# Nanobody substitutions against an MGMT family protein

Target, an MGMT family protein: MENTGKQQGKSSPKFFREENFFDRVYELVGQIPFGMVSTYGSIAKALGAASSSRMVGYALTCAAGTDIPCHRVVNRFGALTGRLHFGNPNLMRQLLEAEGITFRPDGTVDMEKHLYDFLKAKKLPR

Starting nanobody, numbered sequentially: EVQLVESGGGLVQPGGSLTLSCAASGFTFSDYDMAWYRQAPGKKRELVAAITTEGFSGYMDSVKGRFTISRDNAKNSVYLQMNSLRAEDTAVYYCARLDGPDTDSLSWGQGTLVTVSS

Predicted structure:
């Protein structure tokens, strides 16, 4: 407070805070619709951190057991590379199938049908 | 061979501060995201904070606003500034190199003990 008050004619933010990257990841993952998936790379790119897809993965590992729909994030080929963090390695696929997600014979998500693109979605009405 | 050497742990009173350091060698440090993990007695090892090669930082809710991760690529080092320490922050703190989202394989240091006594 001691820098106070209302400085004094300033109505705009007076201080910058480093944003928590993990919270930004969770916000975007929460936007993936039921029955769709996105990728670690697409999330990283949407956050302005295109080389940080690994960090997206670590943020999602930390959200295990929360309401964040981490099961909707797959690698760029649609592989369920995060499945081991669900406790039961079959659970990730089961959650996706319950949402109507279909899989190719090699076990990857049919990305042509289910891929959600954050960049296109930001241009669409909600 | 990857080596990560943590230092800076110790005994501190609640509300106090410590800075942890991790010196890295045996790999191209600037190519890798880095993290701090901790393991309290009787608990699983948990992520505390991580930092990307571009300098974006991520924090667990239990430490955000109190801890700050940073890196210095010229010194091959990662740091954890810990402020407003609480008894629940008592743990062995580990530096880790993050190998990617598709693997559980991490390179770890030996850890440095932080004790916050009330």
């Amino acid at each position: 407070m001691e820098n106070t008050g209302k400085q004094q004619g300033k109505s705009s933010p007076k201080f910058f805070r480093e944003e928590n990257f993990f919270d930004r990841v969770y916000e975007l993952v929460g936007q993936i619709p039921f029955g769709m998936v996105s990728t670690y790379g697409s999330i990283a790119k949407a956050l302005g951190a295109a080389s940080s897809s690994r960090m997206v993965g670590y943020a999602l590992t930390c959200a295990a057991g929360t309401d964040i729909p981490c099961h909707r994030v797959v690698n760029r080929f649609g592989a369920l590379t995060g499945r081991l963090h669900f406790g039961n390695p079959n659970l990730m696929r089961q959650l996706l199938e319950a949402e109507g997600i279909t899989f190719r014979p090699d076990g990857t998500v049919d990305m042509e049908k289910h891929l959600y693109d954050f960049l296109k979605a930001k241009k669409l009405p909600r | 061979e990857v080596q990560l050497v943590e230092s800076g742990g110790g005994l501190v009173q609640p509300g106090g501060s410590l800075t942890l350091s991790c010196a890295a060698s045996g790999f191209t440090f600037s190519d890798y995201d880095m993290a701090w993990y901790r393991q309290a007695p009787g608990k699983k090892r948990e992520l505390v904070a991580a930092i990307t090669t571009e300098g974006f930082s991520g924090y667990m809710d239990s430490v955000k606003g109190r801890f700050t991760i940073s890196r210095d690529n010229a010194k091959n080092s990662v740091y954890l500034q810990m402020n407003s320490l609480r008894a629940e922050d008592t743990a062995v703190y580990y530096c880790a190199r993050l190998d990617g989202p598709d693997t559980d394989s991490l390179s770890w240091g030996q850890g440095t003990l932080v004790t916050v006594s009330s």

All structures and binding effects described here were computed rather than measured.

## T52I and F56L

In the nanobody's CDR2, Thr52 contacted target Ser52 and Met55, and Phe56 touched target Phe21 and Ala49. The mutant was predicted to bind more tightly and became the best design so far. Ile52 added target Tyr58, while Leu56 traded Ala49 for Met55, suggesting that aliphatic side chains suited this hydrophobic patch. The pose shifted, giving nanobody Asp33 a salt bridge to target Arg54 but costing hydrogen bonds to target Ser51 and Phe21.

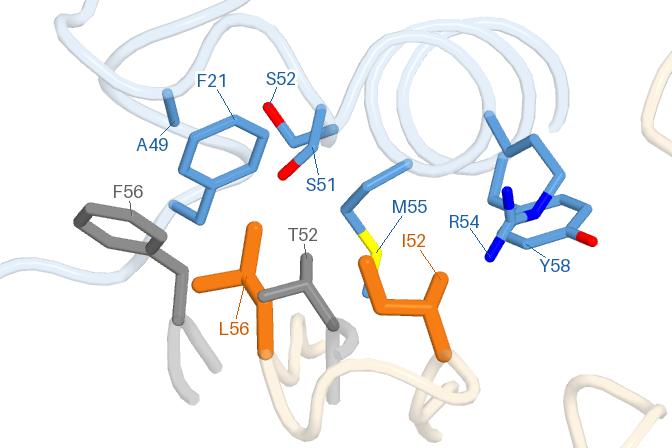
T52I and F56L near target Phe21, Met55 and Tyr58, with old side chains gray, new ones orange and target residues blue. Dashes in these pictures mark polar contacts in a single prediction; the description keeps to bonds found in a majority of the models.

## E54Q and P101L

Nanobody Glu54 formed a salt bridge with target Arg54, and Pro101 in CDR3 lay against target Gly57 and Tyr58. This pair came out behind in the prediction. Leu101 preserved proline's contacts, but neutral Gln54 lost the salt bridge, a plausible cause. Nanobody Asp102 also lost contact with target Thr81.

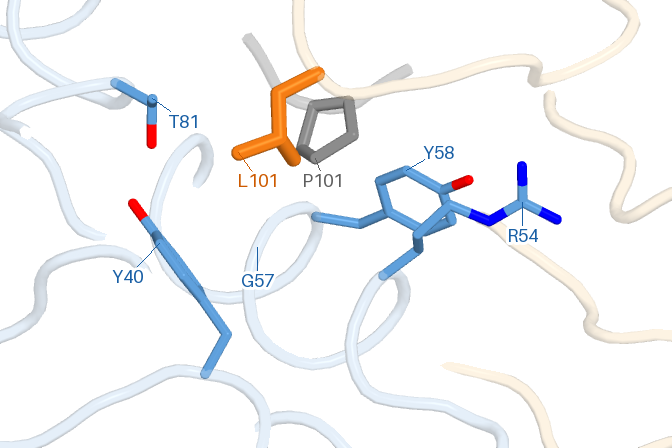
P101L near target Gly57 and Tyr58.

## P101W and T103E

Besides touching target Gly57 and Tyr58, nanobody Pro101 made a backbone hydrogen bond to target His85; Thr103 had no consistent partner. The substitutions were predicted to impair binding. Trp101 reached target Tyr40 and Thr61, while Glu103 stayed unengaged. Tryptophan's bulk may have driven the accompanying pose shift, which broke hydrogen bonds to target Arg54, Thr81 and His85.

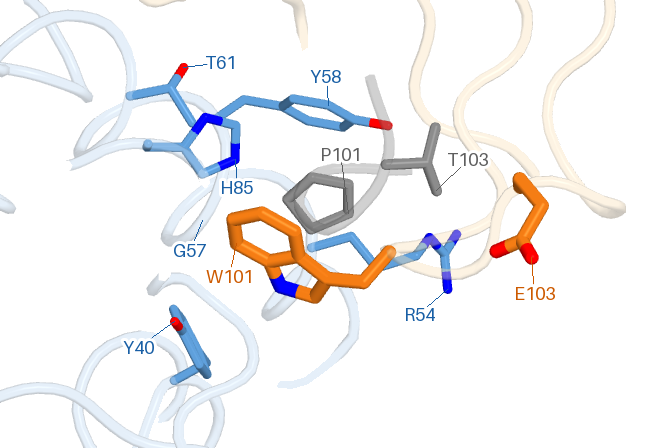
P101W and T103E with target Tyr40, Thr61 and His85.

## L56F and D102R

Nanobody Leu56 rested against target Phe21 and Met55, and Asp102 hydrogen-bonded to target Thr81. Weaker binding was predicted. Phe56 touched target Ser52 instead of the hydrophobic pair, and Arg102 met Thr81 without the hydrogen bond. Either loss could have mattered.

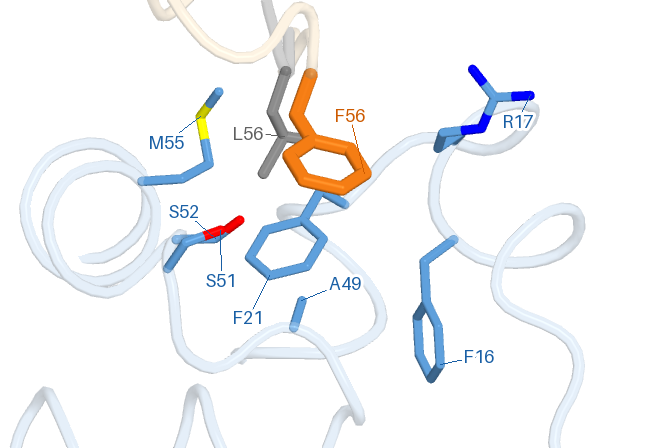
L56F near target Phe21, Ser52 and Met55.

## S57T and L106I

Nanobody Ser57 grazed target Phe21 and Met55, while Leu106 in CDR3 made no lasting contact. The mutant came out ahead in the prediction, and both substitutions were kept. The contacts did not explain why: neither position gained any, and nanobody Asp102 lost its hydrogen bond to target Thr81.

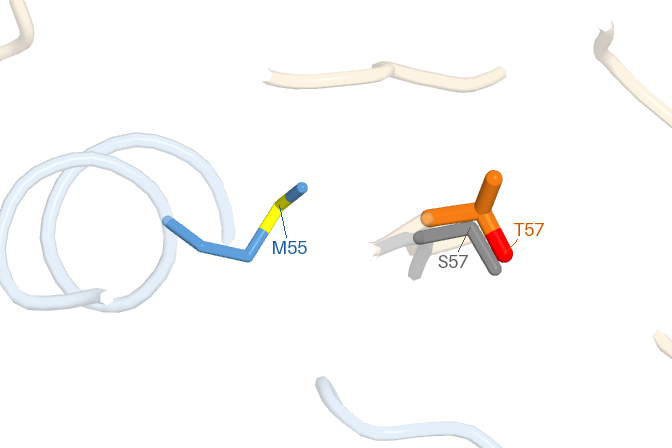
S57T beside target Met55.

## I52T and T53R

Nanobody Ile52 touched target Ser52, Met55 and Tyr58, and Thr53 hydrogen-bonded to target Arg54. This mutant was predicted to bind far more weakly. In a shifted pose, Thr52 kept only Met55, and nanobody Asp33 and Glu54 lost their salt bridges to Arg54. Reduced hydrophobic contact and a new positive charge near that arginine probably contributed.

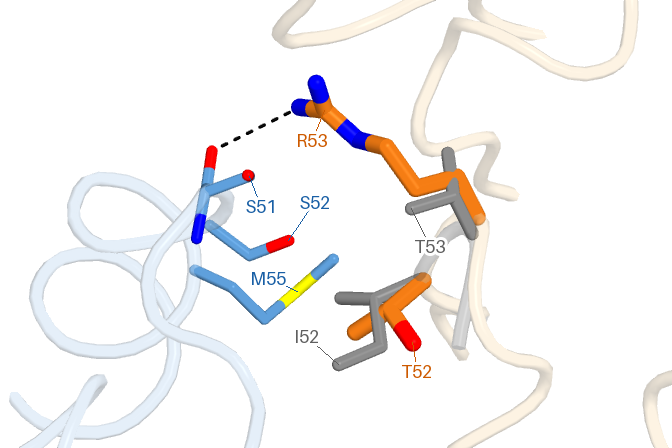
I52T and T53R near target Ser51, Ser52 and Met55, with the earlier nanobody overlaid on the new pose.

## L98P and D104G

In CDR3, Leu98 contacted target Tyr58 and Asp104 contacted target Leu84. The prediction put the mutant behind the best design so far. Pro98 still met Tyr58, but Gly104, lacking a side chain, lost Leu84. Both substitutions might also have altered the loop's flexibility.

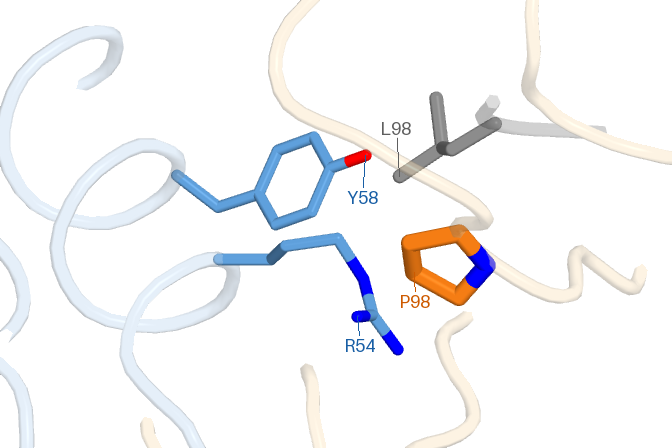
L98P with target Arg54 and Tyr58.

## D99E, D104E and S105N

Of nanobody Asp99, Asp104 and Ser105, only Asp104 consistently touched the target, at Leu84. Together the substitutions were predicted to improve binding, and all were carried forward. Glu99 brushed target Tyr58, Glu104 retained Leu84, and Asn105 remained unengaged. Longer acidic side chains may have fitted better, though the contacts changed too little to tell.

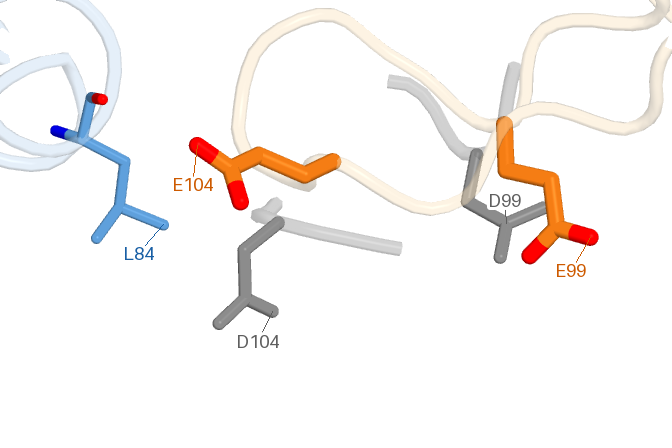
D99E and D104E with target Leu84.

## T53I and T103I

Nanobody Thr53 hydrogen-bonded to target Arg54, and Thr103 skimmed target His85. Predicted binding was essentially unchanged, and neither substitution was kept. Ile53 lost the hydrogen bond, while Ile103 gained contact with target Tyr58 and Thr61, so the effects may have cancelled.

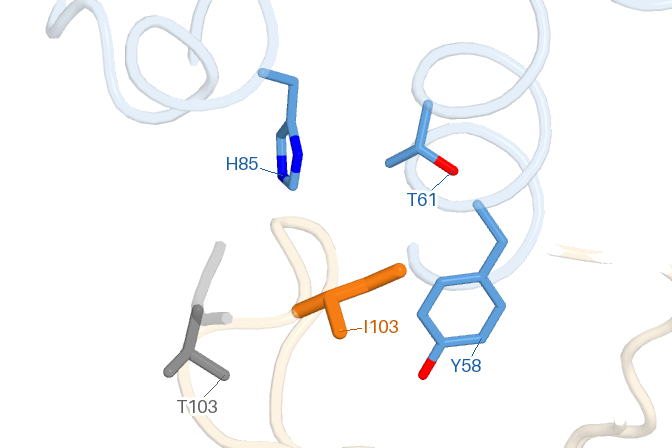
T103I near target Tyr58, Thr61 and His85.

## I51L, E54Y and T57V

Nanobody Ile51 and Thr57 lightly touched target Met55, Thr57 also grazing Phe21, while Glu54 paired with target Arg54. The mutant fell far behind in the prediction. It could not be placed reliably on the target, so its contacts were unknown; removing Glu54's charge was one possible cause.

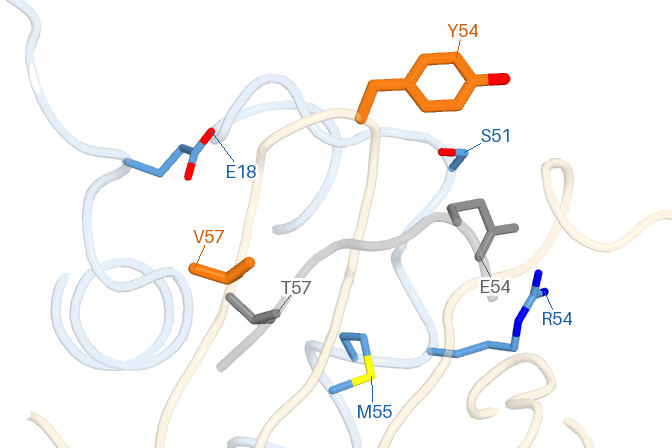
E54Y and T57V with target Arg54 and Met55.

## L56Y, Y59L and P101L

Nanobody Leu56 contacted target Phe21 and Met55, Tyr59 lay against target Asn20, and Pro101 met target Arg54, Gly57 and Tyr58. Much weaker binding was predicted. Tyr56 moved to target Ala49 and Ser52, Leu59 kept only the backbone hydrogen bond to Asn20, and Leu101 exchanged Tyr58 for target Tyr40. These changes apparently outweighed a contact gained between nanobody Met60 and target Phe22.

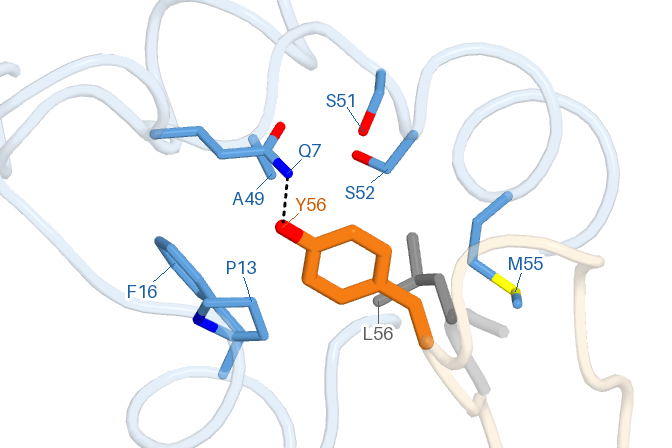
L56Y near target Ala49, Ser52 and Met55.

## L98Y and E104L

Nanobody Leu98 sat against target Tyr58, and Glu104 against target Leu84. Replacing both was predicted to impair binding severely. Each new residue kept the same partner, so the contacts offered no explanation. Crowding by tyrosine or loss of the negative charge might have been responsible.

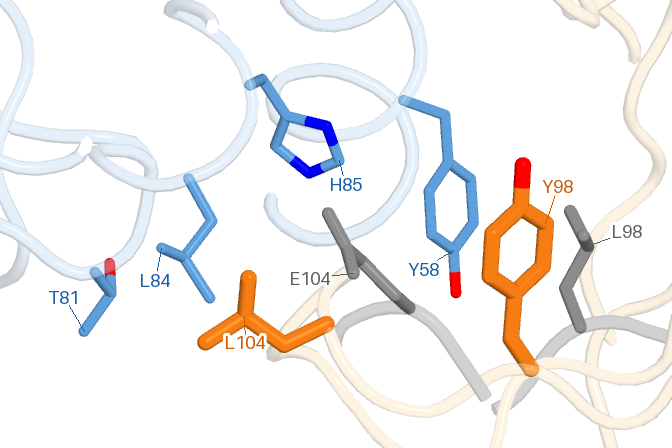
L98Y and E104L near target Tyr58 and Leu84.

## T57W, G58V and P101H

Nanobody Thr57 and Gly58 made glancing contacts around target Met55, while Pro101 touched target Arg54, Gly57 and Tyr58. In the prediction, this mutant came out far behind the best design so far. No dependable pose emerged. The larger side chains may not have fitted where CDR2 approached the target.

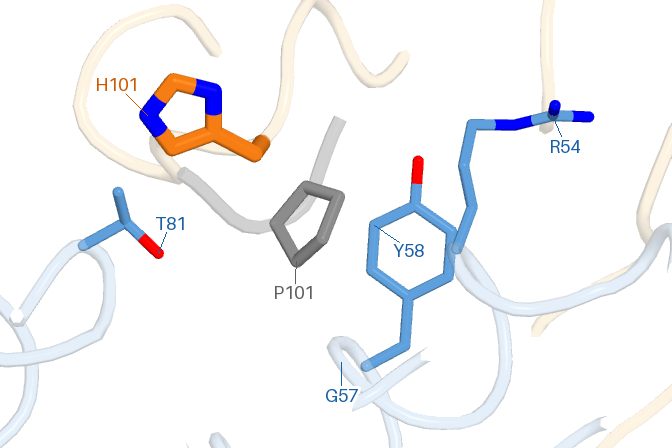
P101H, overlaid on the earlier design's pose, near target Arg54, Gly57 and Tyr58.

## D33S, I52V and L98H

Asp33 in CDR1 formed a salt bridge with target Arg54 and a hydrogen bond with target Tyr58, which nanobody Ile52 and Leu98 also touched. The mutant was predicted to bind much more weakly. Its placement was uncertain, but removing a charge while reducing the hydrophobic surface around Tyr58 plausibly undermined the interface.

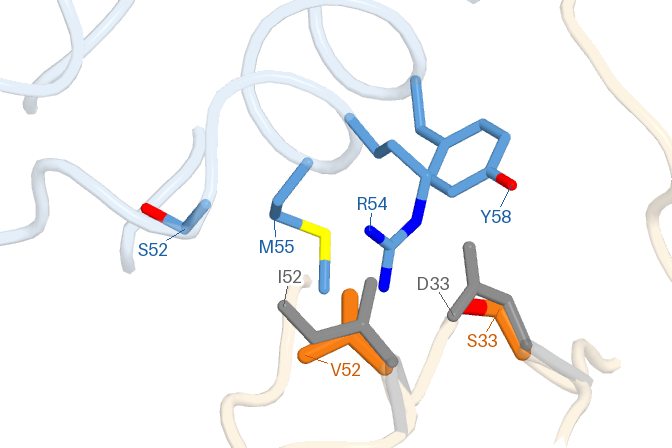
D33S and I52V, overlaid on the earlier design's pose, near target Arg54, Met55 and Tyr58.

## T57P, L98P and E104D

Nanobody Thr57 brushed target Phe21 and Met55, Leu98 met target Tyr58, and Glu104 met target Leu84. The combination was predicted to impair binding greatly. The pose shifted: Pro57 made a backbone hydrogen bond with Phe21, Pro98 added Met55, and Asp104 lost Leu84. Backbone constraints from the prolines may have outweighed the added contacts.

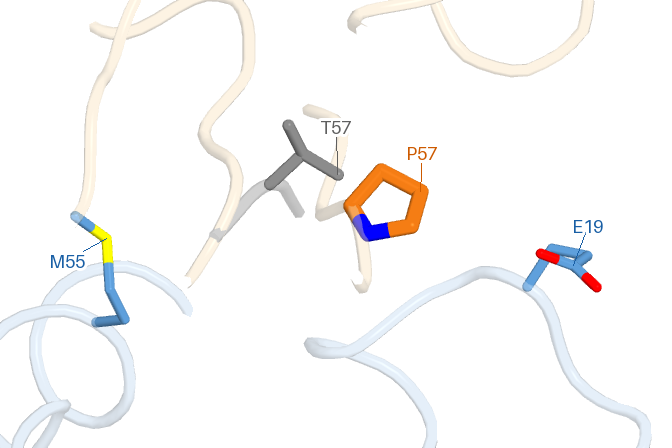
T57P with target Glu19 and Met55.

## Final design: T52I, F56L, S57T, D99E, D104E, S105N and L106I

The best design overall had a confidently modelled interface and was predicted to bind far more tightly than the starting nanobody.

Final sequence: EVQLVESGGGLVQPGGSLTLSCAASGFTFSDYDMAWYRQAPGKKRELVAAIITEGLTGYMDSVKGRFTISRDNAKNSVYLQMNSLRAEDTAVYYCARLEGPDTENISWGQGTLVTVSS

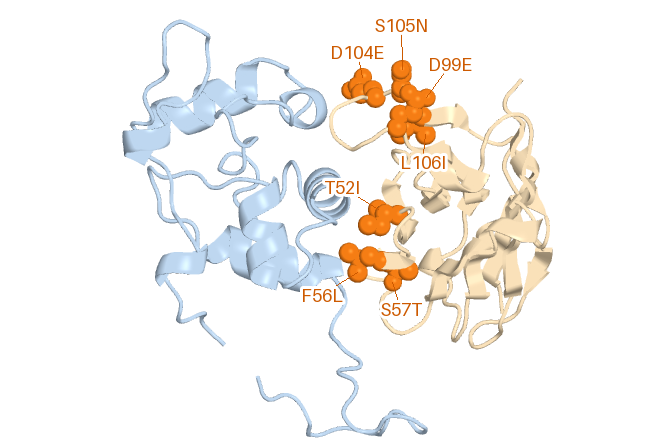
The final complex, with the target pale blue, the nanobody pale orange and substituted side chains as orange spheres.

The predictions favored aliphatic side chains against target Phe21, Met55 and Tyr58, supplied by nanobody Ile52, Leu56 and Leu98. Around target Arg54, they favored acidic Asp33 and Glu54, supported by a hydrogen bond from Thr53. In CDR3, compact Pro101 lay against the target helix, Asp102 hydrogen-bonded to target Thr81 in the final model, and Glu104 reached target Leu84. Framework Leu47 added hydrophobic contact and Lys64 a salt bridge to target Asp23, though neither was varied.

The predictions disfavored mutants with aromatics at nanobody position 56, arginine at 53 or 102, uncharged residues at 33, 54 or 104, or replacements for Leu98 or Pro101. Because every mutant combined substitutions, these preferences for individual positions remained inferences.